The starting design is a 69-residue minibinder that lays its first strand alongside a strand of its target, a bacterial JAB domain-containing protein, and rests its first helix on a largely hydrophobic surface nearby. All structures and binding effects described here are computed, not measured.

Target sequence: MEAAVQPDPVLNIPPQLWRELLDELHRRTGERHESGAFLLGRSDQHGRHAEKIVYYDDLDPAAYRTGVVIMHAHSFGPLWEICRGSGLSVVADIHVHPKRAFQSLADRNNPMIATAGHLALIVPWFARPPVEVKELGFFEYRGRHRWQNLGGPGIERFLRIGNAEVLS

Starting binder: MIIIENEKDYYYLLEFLGMQALGVSNPDDMKIISFKGKSLTFIAKDPKSGKLKIYKATLEDNDITVEEL

The predicted pose of the binder on its target:
């Protein structure tokens, strides 16, 4: 893996997929615990393009039992089969916090996809609507448990989703 | 958080993450050579060049690295 300067990452999520994702993530919290999903898609010169959602609890029914997202590694078998069958790869993951979208020490030390370049979104407040893009956590894994913060002001350079005012 | 309970699951995760690190989604573009210790050696098509190359993926402490051999 090269340490050379890389272009800024871009994650593109279609507006209808984003709406479906947020609605399901909220529902799956039961307002009691975290929820989450892998985003599957393709990559090209314009970034990563999400096409399909695979929710953590559809891969591992016990994923939320403790209150936070914990999955067993054997769930990557079925995930891989979905990727193979669709021709898609994981382009990001997303999970929901009961409160702020702060990336905890546990989050930083336990990437769901432990490869440099992986993108992770965090949605605050159980993903209760409305979800404002500026309130999201968005991070790029840089390896060895280091992350770059892509959220906050300027998040739209890295995350292009179609809420009512932004078409991506 | 990912919990690894056995060596078989370790190999599944290592294979998956190695493919992810290269952006490879088609299993026909990959051929496993060997598993040794915490590492997987495999042949895959380099997404930049489109040429087959040999890689080594190593998984330690919830972190994967991939290097071209």
């Amino acid at each position: 893996m090269e340490a050379a300067v890389q272009p800024d990452p871009v994650l593109n999520i279609p507006p209808q997929l984003w709406r479906e994702l947020l609605d399901e993530l909220h529902r799956r919290t039961g307002e009691r615990h975290e929820s989450g999903a892998f985003l599957l898609g393709r990559s090209d010169q314009h970034g990563r393009h999400a096409e399909k959602i695979v929710y953590y609890d559809d891969l591992d029914p016990a994923a939320y039992r403790t209150g936070v997202v914990i999955m067993h590694a054997h769930s990557f078998g079925p995930l891989w089969e979905i990727c193979r069958g669709s021709g898609l790869s994981v382009v990001a993951d997303i999970h929901v916090h009961p409160k702020r979208a702060f990336q905890s020490l546990a989050d930083r030390n336990n990437p769901m996809i432990a490869t440099a370049g992986h993108l992770a979104l965090i949605v605050p407040w159980f993903a209760r609507p409305p979800v404002e893009v500026k309130e999201l956590g968005f991070f790029e894994y840089r390896g060895r448990h280091r992350w770059q913060n892509l959220g906050g002001p300027g998040i739209e350079r890295f995350l292009r989703i179609g809420n009512a005012e932004v078409l991506s | 958080m990912i919990i690894i309970e056995n060596e078989k699951d370790y190999y599944y995760l290592l294979e998956f993450l190695g493919m992810q690190a290269l952006g490879v989604s088609n299993p026909d573009d990959m051929k496993i050579i060997s598993f040794k210790g915490k590492s997987l050696t495999f042949i895959a098509k380099d997404p930049k060049s489109g040429k087959l190359k040999i890689y080594k993926a190593t998984l330690e402490d919830n972190d994967i690295t991939v290097e071209e051999l």

Binder M1 and I3 pair with the target backbone at V69, M71 and A73. From the binder's helix, L13, F16, L17, M19 and Q20 cover the patch around target F76, W80, V90 and I113. Binder residues 61 to 64, running from a loop into the fifth strand, meet the target loops around N110, A114 and R144. Each round edits the parent sequence, meaning the best design so far.

Round 1 makes I3->S in the first strand, where isoleucine lies against target I70 and H72. Under this edit, interaction with the target is predicted to be favoured, and S3 enters the parent sequence. Serine gives up that packing but keeps the backbone hydrogen bonds, while binder I2 gains target M71 and binder Y12 gains target H74. A smaller side chain may let its neighbours settle closer.

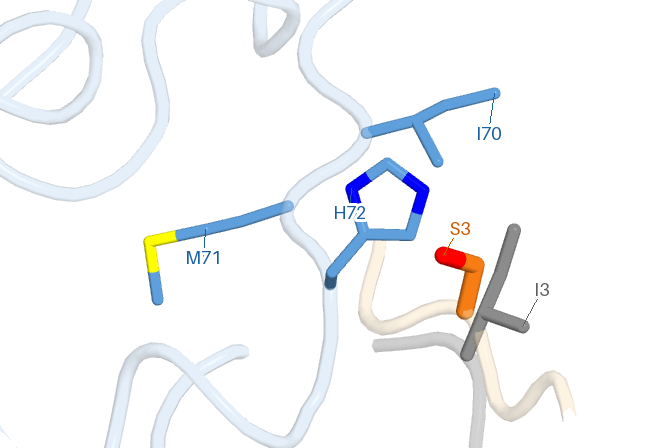
I3->S, with the old side chain in gray, the new one in orange, and target I70, M71 and H72 in blue. Only one of the repeated predictions is pictured each time, with dashes for its possible hydrogen bonds; some don't hold up in repeat predictions, and the text doesn't count them.

Round 2 tries Y11->F, at a helix position with no lasting target contact. The binder ends up with about the same predicted binding, so the parent sequence stands. Phenylalanine also stays clear of the target, suggesting that the tyrosine hydroxyl matters little here.

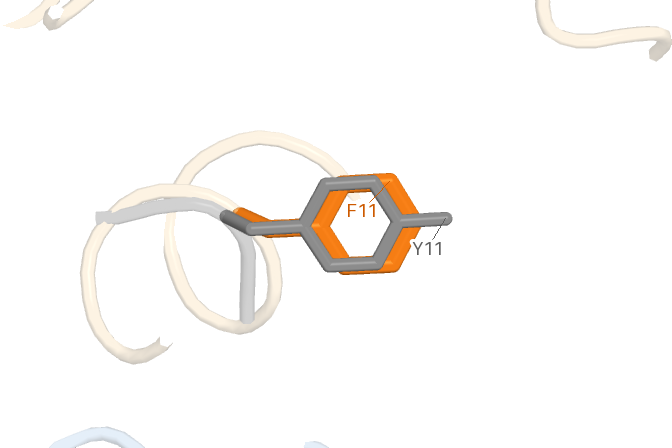
Y11->F, with no target residue near enough to draw.

Round 3 makes E5->V in a loop, where glutamate touches and hydrogen-bonds to target H72. The variant shows essentially unchanged binding in the prediction and is not kept. Valine only grazes H72, so the hydrogen bond is probably worth little, as is common where water competes for polar groups.

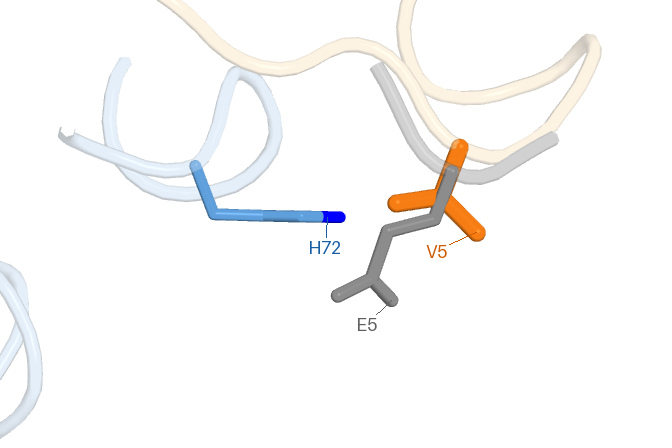
E5->V beside target H72.

Round 4 combines I2->L and F16->L. Binder I2 contacts target M71, A73, F76 and M112, while F16 sits among target F76, L79, W80, C83, V90 and I113. The modelled variant seems to bind far less strongly than the parent sequence and is dropped. No reliable bound arrangement emerges. Both edits preserve hydrophobicity, which points to shape, but this round cannot separate their effects.

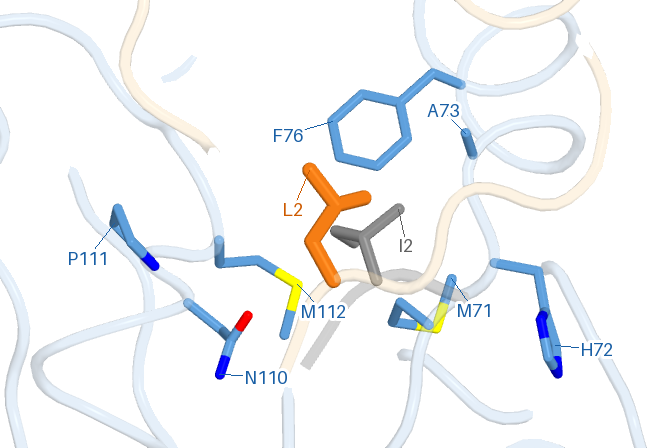
I2->L with nearby target residues, including M71, A73, F76 and M112.

Round 5 tries F16->W, changing the ring that sits in the hydrophobic pocket by target F76 and W80. Predicted engagement is greatly reduced, and F16 stays. The binder cannot be placed with confidence, plausibly because the larger indole does not fit the pocket.

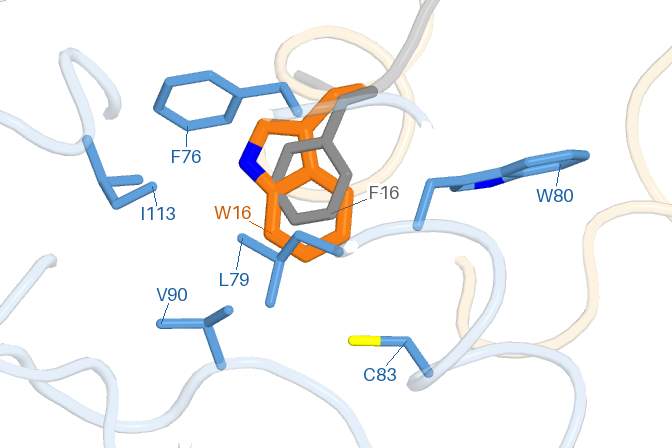
F16->W among target F76, L79, W80, C83, V90 and I113.

Round 6 pairs M1->L with D61->L. Besides its strand pairing, binder M1 touches target N110, and the D61 backbone hydrogen-bonds to target H145. With these edits, interaction is expected to be strongly disfavoured, so neither is kept. Those contacts all survive, and L1 adds target I70, leaving the result unexplained and neither edit singled out.

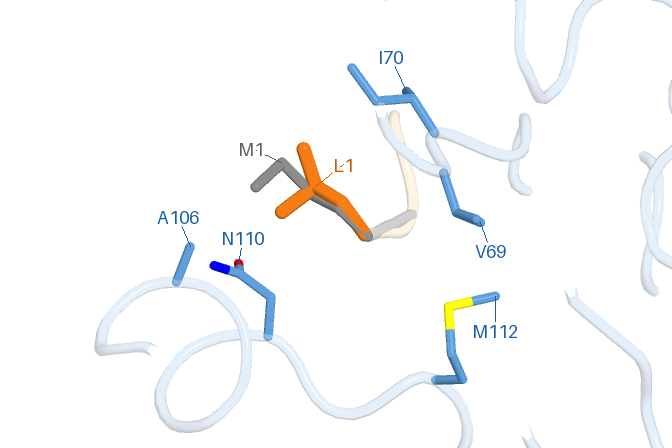
M1->L near target V69, I70, A106, N110 and M112.

Round 7 makes Q20->W in the helix. Glutamine rests on target V90 and hydrogen-bonds to its backbone. The binder ends up with far worse predicted binding, and Q20 remains. There is no dependable model of the complex, but tryptophan probably crowds the site and cannot reproduce the amide's hydrogen bond.

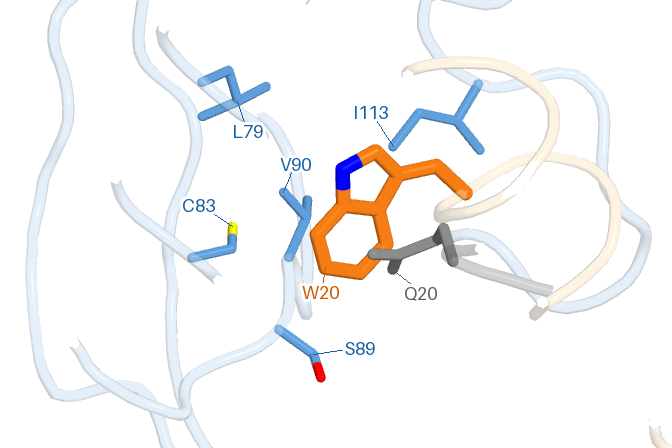
Q20->W with target L79, C83, S89, V90 and I113.

Round 8 tries I64->F in the fifth strand. Isoleucine touches target A114 and T115, and its backbone bonds to that of A114. The variant shows improved computed binding and becomes the parent sequence. Phenylalanine keeps those contacts, while binder D63 stops packing against target Y141. The ring may cover this loop better, though the contacts give no clear reason for the gain.

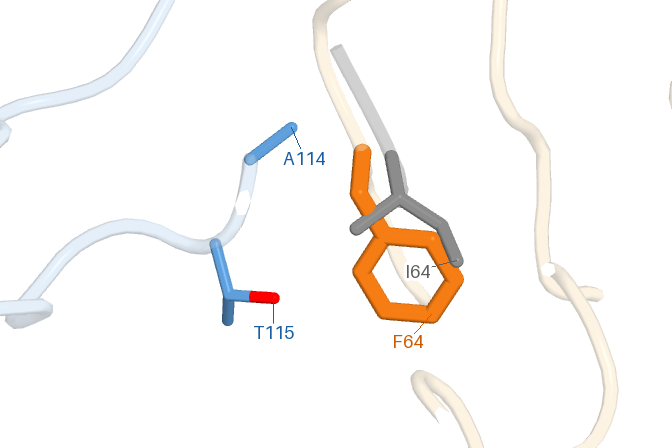
I64->F beside target A114 and T115.

Round 9 makes E15->R in the helix, where glutamate has no persistent target contact. The modelled variant appears to bind far more strongly than the parent sequence, and R15 is carried forward. Arginine lies against target W80. Binder Y12 gains target G77 and binder F16 packs anew against target C83 and I113, although binder D63 and F64 lose hydrogen bonds. A likely reason is a cation–π interaction, the attraction between a positive group and an aromatic face.

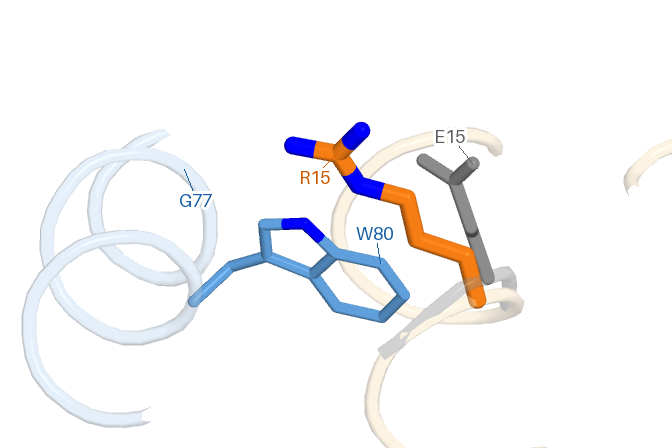
E15->R near target G77 and W80.

Round 10 tries Q20->L, replacing the amide that bonds to the backbone of target V90. The predicted effect is reduced engagement, so the edit is discarded. Leucine touches target V90 and I113 but cannot make that bond, and the salt bridge from binder D28 to target R84 is among the contacts lost elsewhere. Extra hydrophobic contact apparently does not make up for leaving a backbone group without its partner.

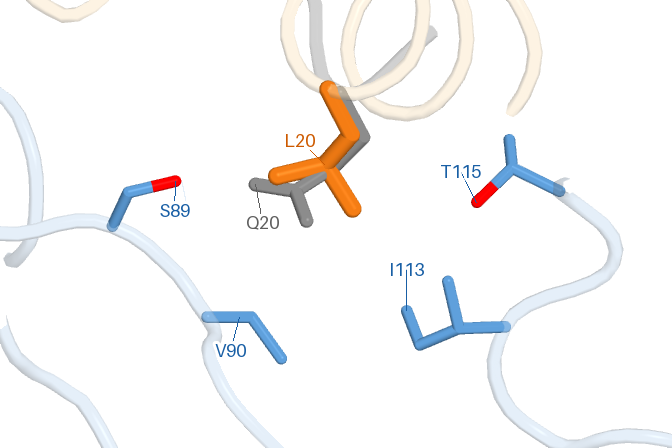
Q20->L with target S89, V90, I113 and T115.

Round 11 makes N6->D, at a loop position that does not engage the target. Interaction is expected to be about unaffected, and N6 stays. Aspartate finds no steady partner either, so its charge probably faces solvent.

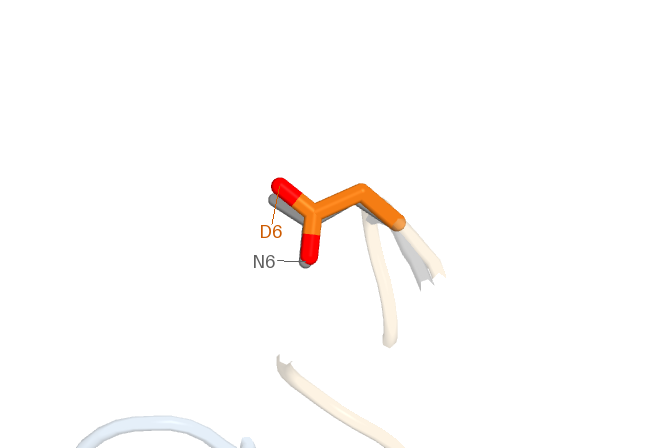
N6->D, with no target residue within drawing range.

Round 12 combines L13->T and Q20->F. Binder L13 touches target A73 and F76, and Q20 bonds to target V90. Predicted binding ends up far worse, and both edits are dropped. T13 retains only target F76, while F20 spreads over target V90, I113, T115 and H118 without the hydrogen bond. That loss fits the earlier edits at position 20, but the polar threonine may contribute too.

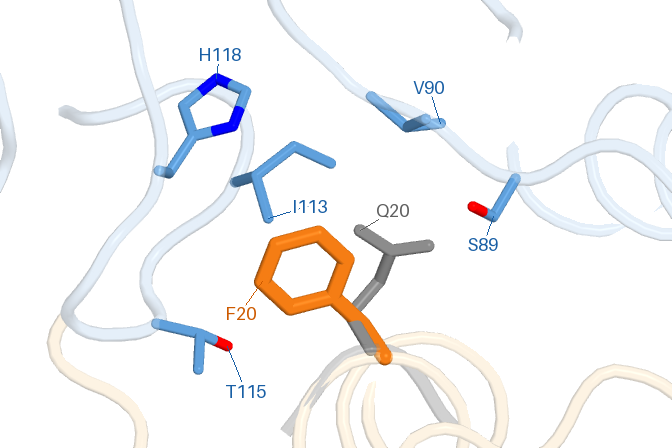
Q20->F among target S89, V90, I113, T115 and H118.

Round 13 makes F16->L alone, in the pocket lined by target F76, L79 and W80. The variant shows greatly reduced predicted binding and is set aside. The binder shifts position, leaving L16 against target A106. With both leucine and tryptophan faring poorly, the pocket seems matched to a phenyl ring. This edit could account for round 4, where the effect of I2->L remains unknown.

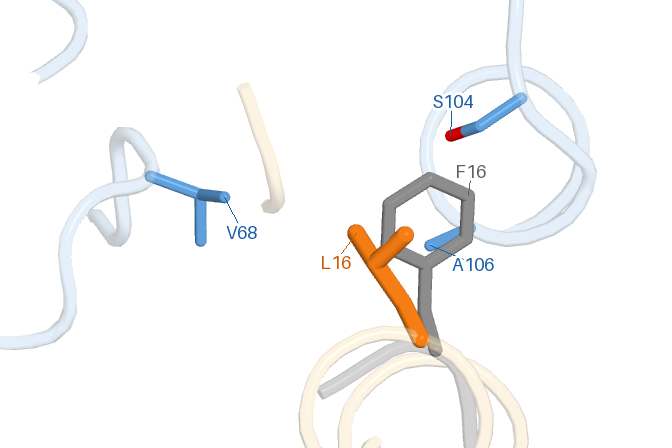
F16->L, with the old binder laid onto the new pose, near target V68, S104 and A106.

Round 14 tries F64->I, reverting the residue that covers target A114 and T115. The modelled variant seems to bind about as strongly as the parent sequence, which keeps F64. Isoleucine touches only T115, but binder D63 regains its hold on target Y141, perhaps in compensation. The ring's earlier advantage thus appears to depend on the rest of the design.

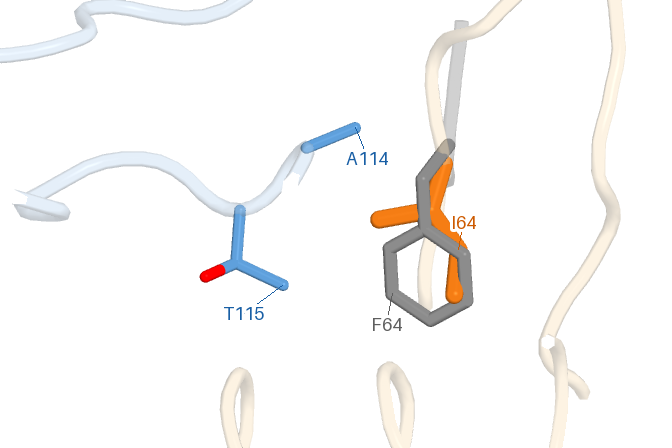
F64->I beside target A114 and T115.

Round 15 pairs M19->F with S39->T. Binder M19 leans on target W80, while S39, in the third strand, has no steady contact. Computed engagement improves, and both edits join the parent sequence. F19 reaches target C83 and S89 as well as W80, and binder N26 bonds to the backbone of target R84. T39 stays off the interface, so the ring's broader coverage is a plausible cause, although neither edit is tested alone.

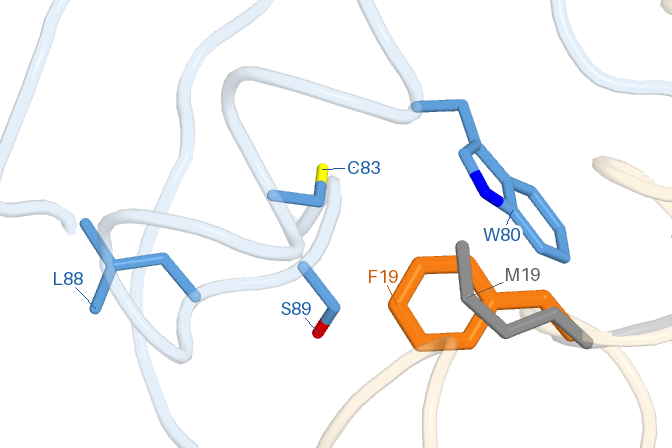
M19->F with target W80, C83, L88 and S89.

Round 16 makes the loop edits I4->Q and D28->N. Binder I4 merely brushes target A73, and D28 forms a salt bridge with target R84. Under this pair, interaction is predicted to be strongly disfavoured, and neither is retained. Q4 still brushes A73, but neutral N28 loses contact with the target, and binder N26 loses its bond to R84. The missing charge may be responsible, though I4->Q could also disturb the binder's own packing.

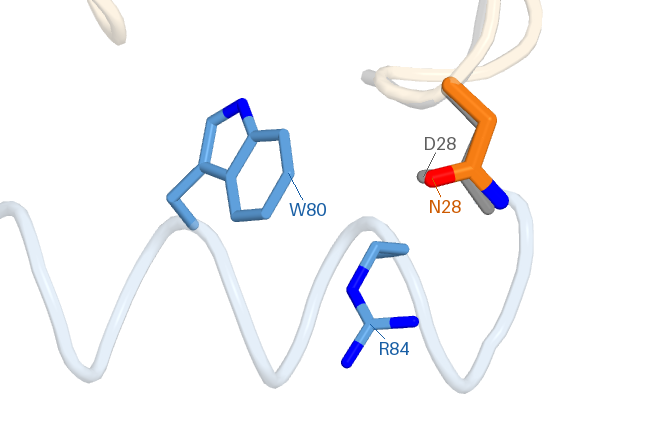
D28->N near target W80 and R84.

Round 17 tries L13->V, where leucine meets target A73 and F76. The binder is predicted to end up binding about as well as before, so L13 stays. Valine reaches the same residues, suggesting that a smaller hydrophobic side chain suffices.

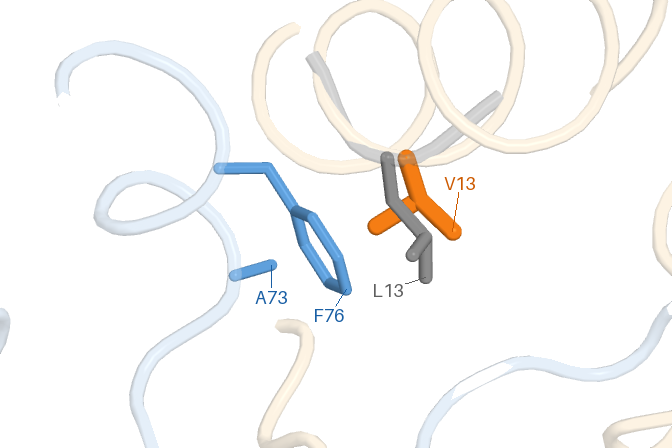
L13->V beside target A73 and F76.

Round 18 makes F64->R, replacing the ring against target A114 and T115. The variant shows reduced modelled binding and is not adopted. Arginine keeps only A114, and binder A21 also loses target T115. Since both isoleucine and phenylalanine touch T115, this spot probably prefers a nonpolar side chain.

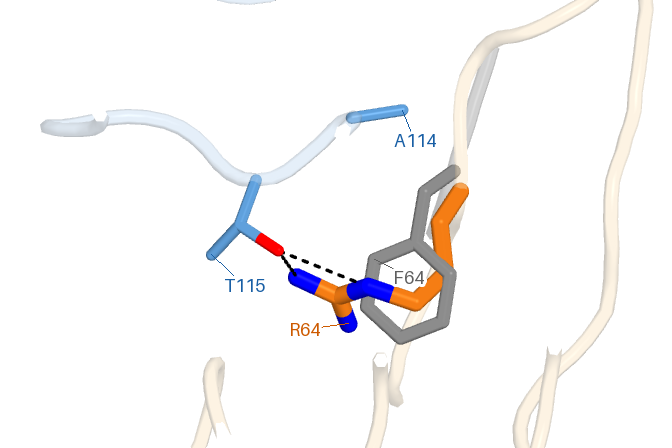
F64->R beside target A114 and T115.

Round 19 tries R15->E, reverting the residue that lies against target W80. In the prediction, the variant binds far less strongly than the parent sequence, so R15 stays. Glutamate scarcely reaches W80, and binder Q20, N26 and P27 lose contacts too. This mirrors round 9 and supports the inference that the indole favours a positive neighbour.

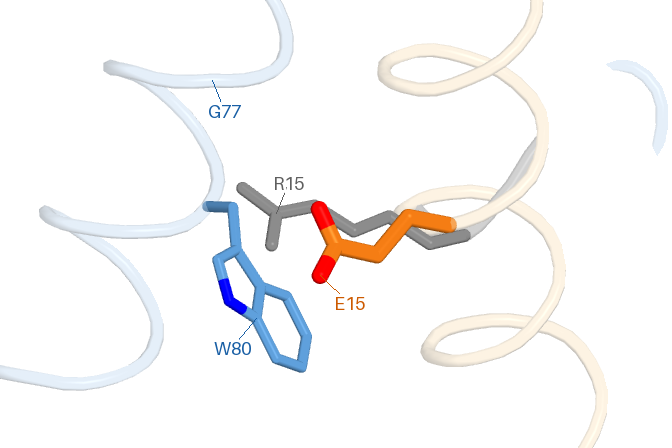
R15->E near target G77 and W80.

The best design overall is the one from round 15, carrying I3->S, E15->R, M19->F, S39->T and I64->F. It is predicted to bind far better than the starting design, with a confidently modelled interface.

Final binder: MISIENEKDYYYLLRFLGFQALGVSNPDDMKIISFKGKTLTFIAKDPKSGKLKIYKATLEDNDFTVEEL

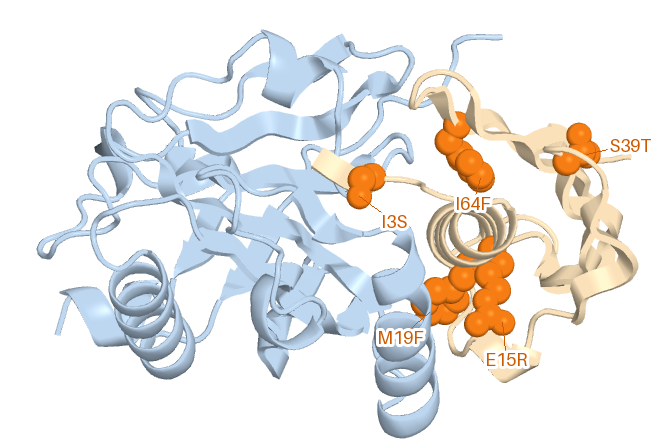
The final complex, with the target in pale blue, the binder in pale orange, and side chains that differ from the start as orange spheres.

The predictions favour a binder that pairs its first strand with the target backbone from V69 to A73, with serine preferred to isoleucine at binder position 3, and fits its helix closely around target F76 and W80. That helix does best with phenylalanine at 16 to fill the pocket, arginine at 15 against target W80, and glutamine at 20 to bond with the backbone of target V90. Phenylalanine at binder position 19 and aspartate at 28, facing target R84, also look favourable, though the evidence comes from paired edits. Binder position 13 accepts leucine or valine, and 64 accepts phenylalanine or isoleucine, while the edits tried at 5, 6 and 11 matter little.

The predictions argue against resizing binder F16, trading the hydrogen bond of Q20 for hydrophobic bulk, and placing glutamate at 15 or arginine at 64. They also disfavour M1->L with D61->L, and I4->Q with D28->N.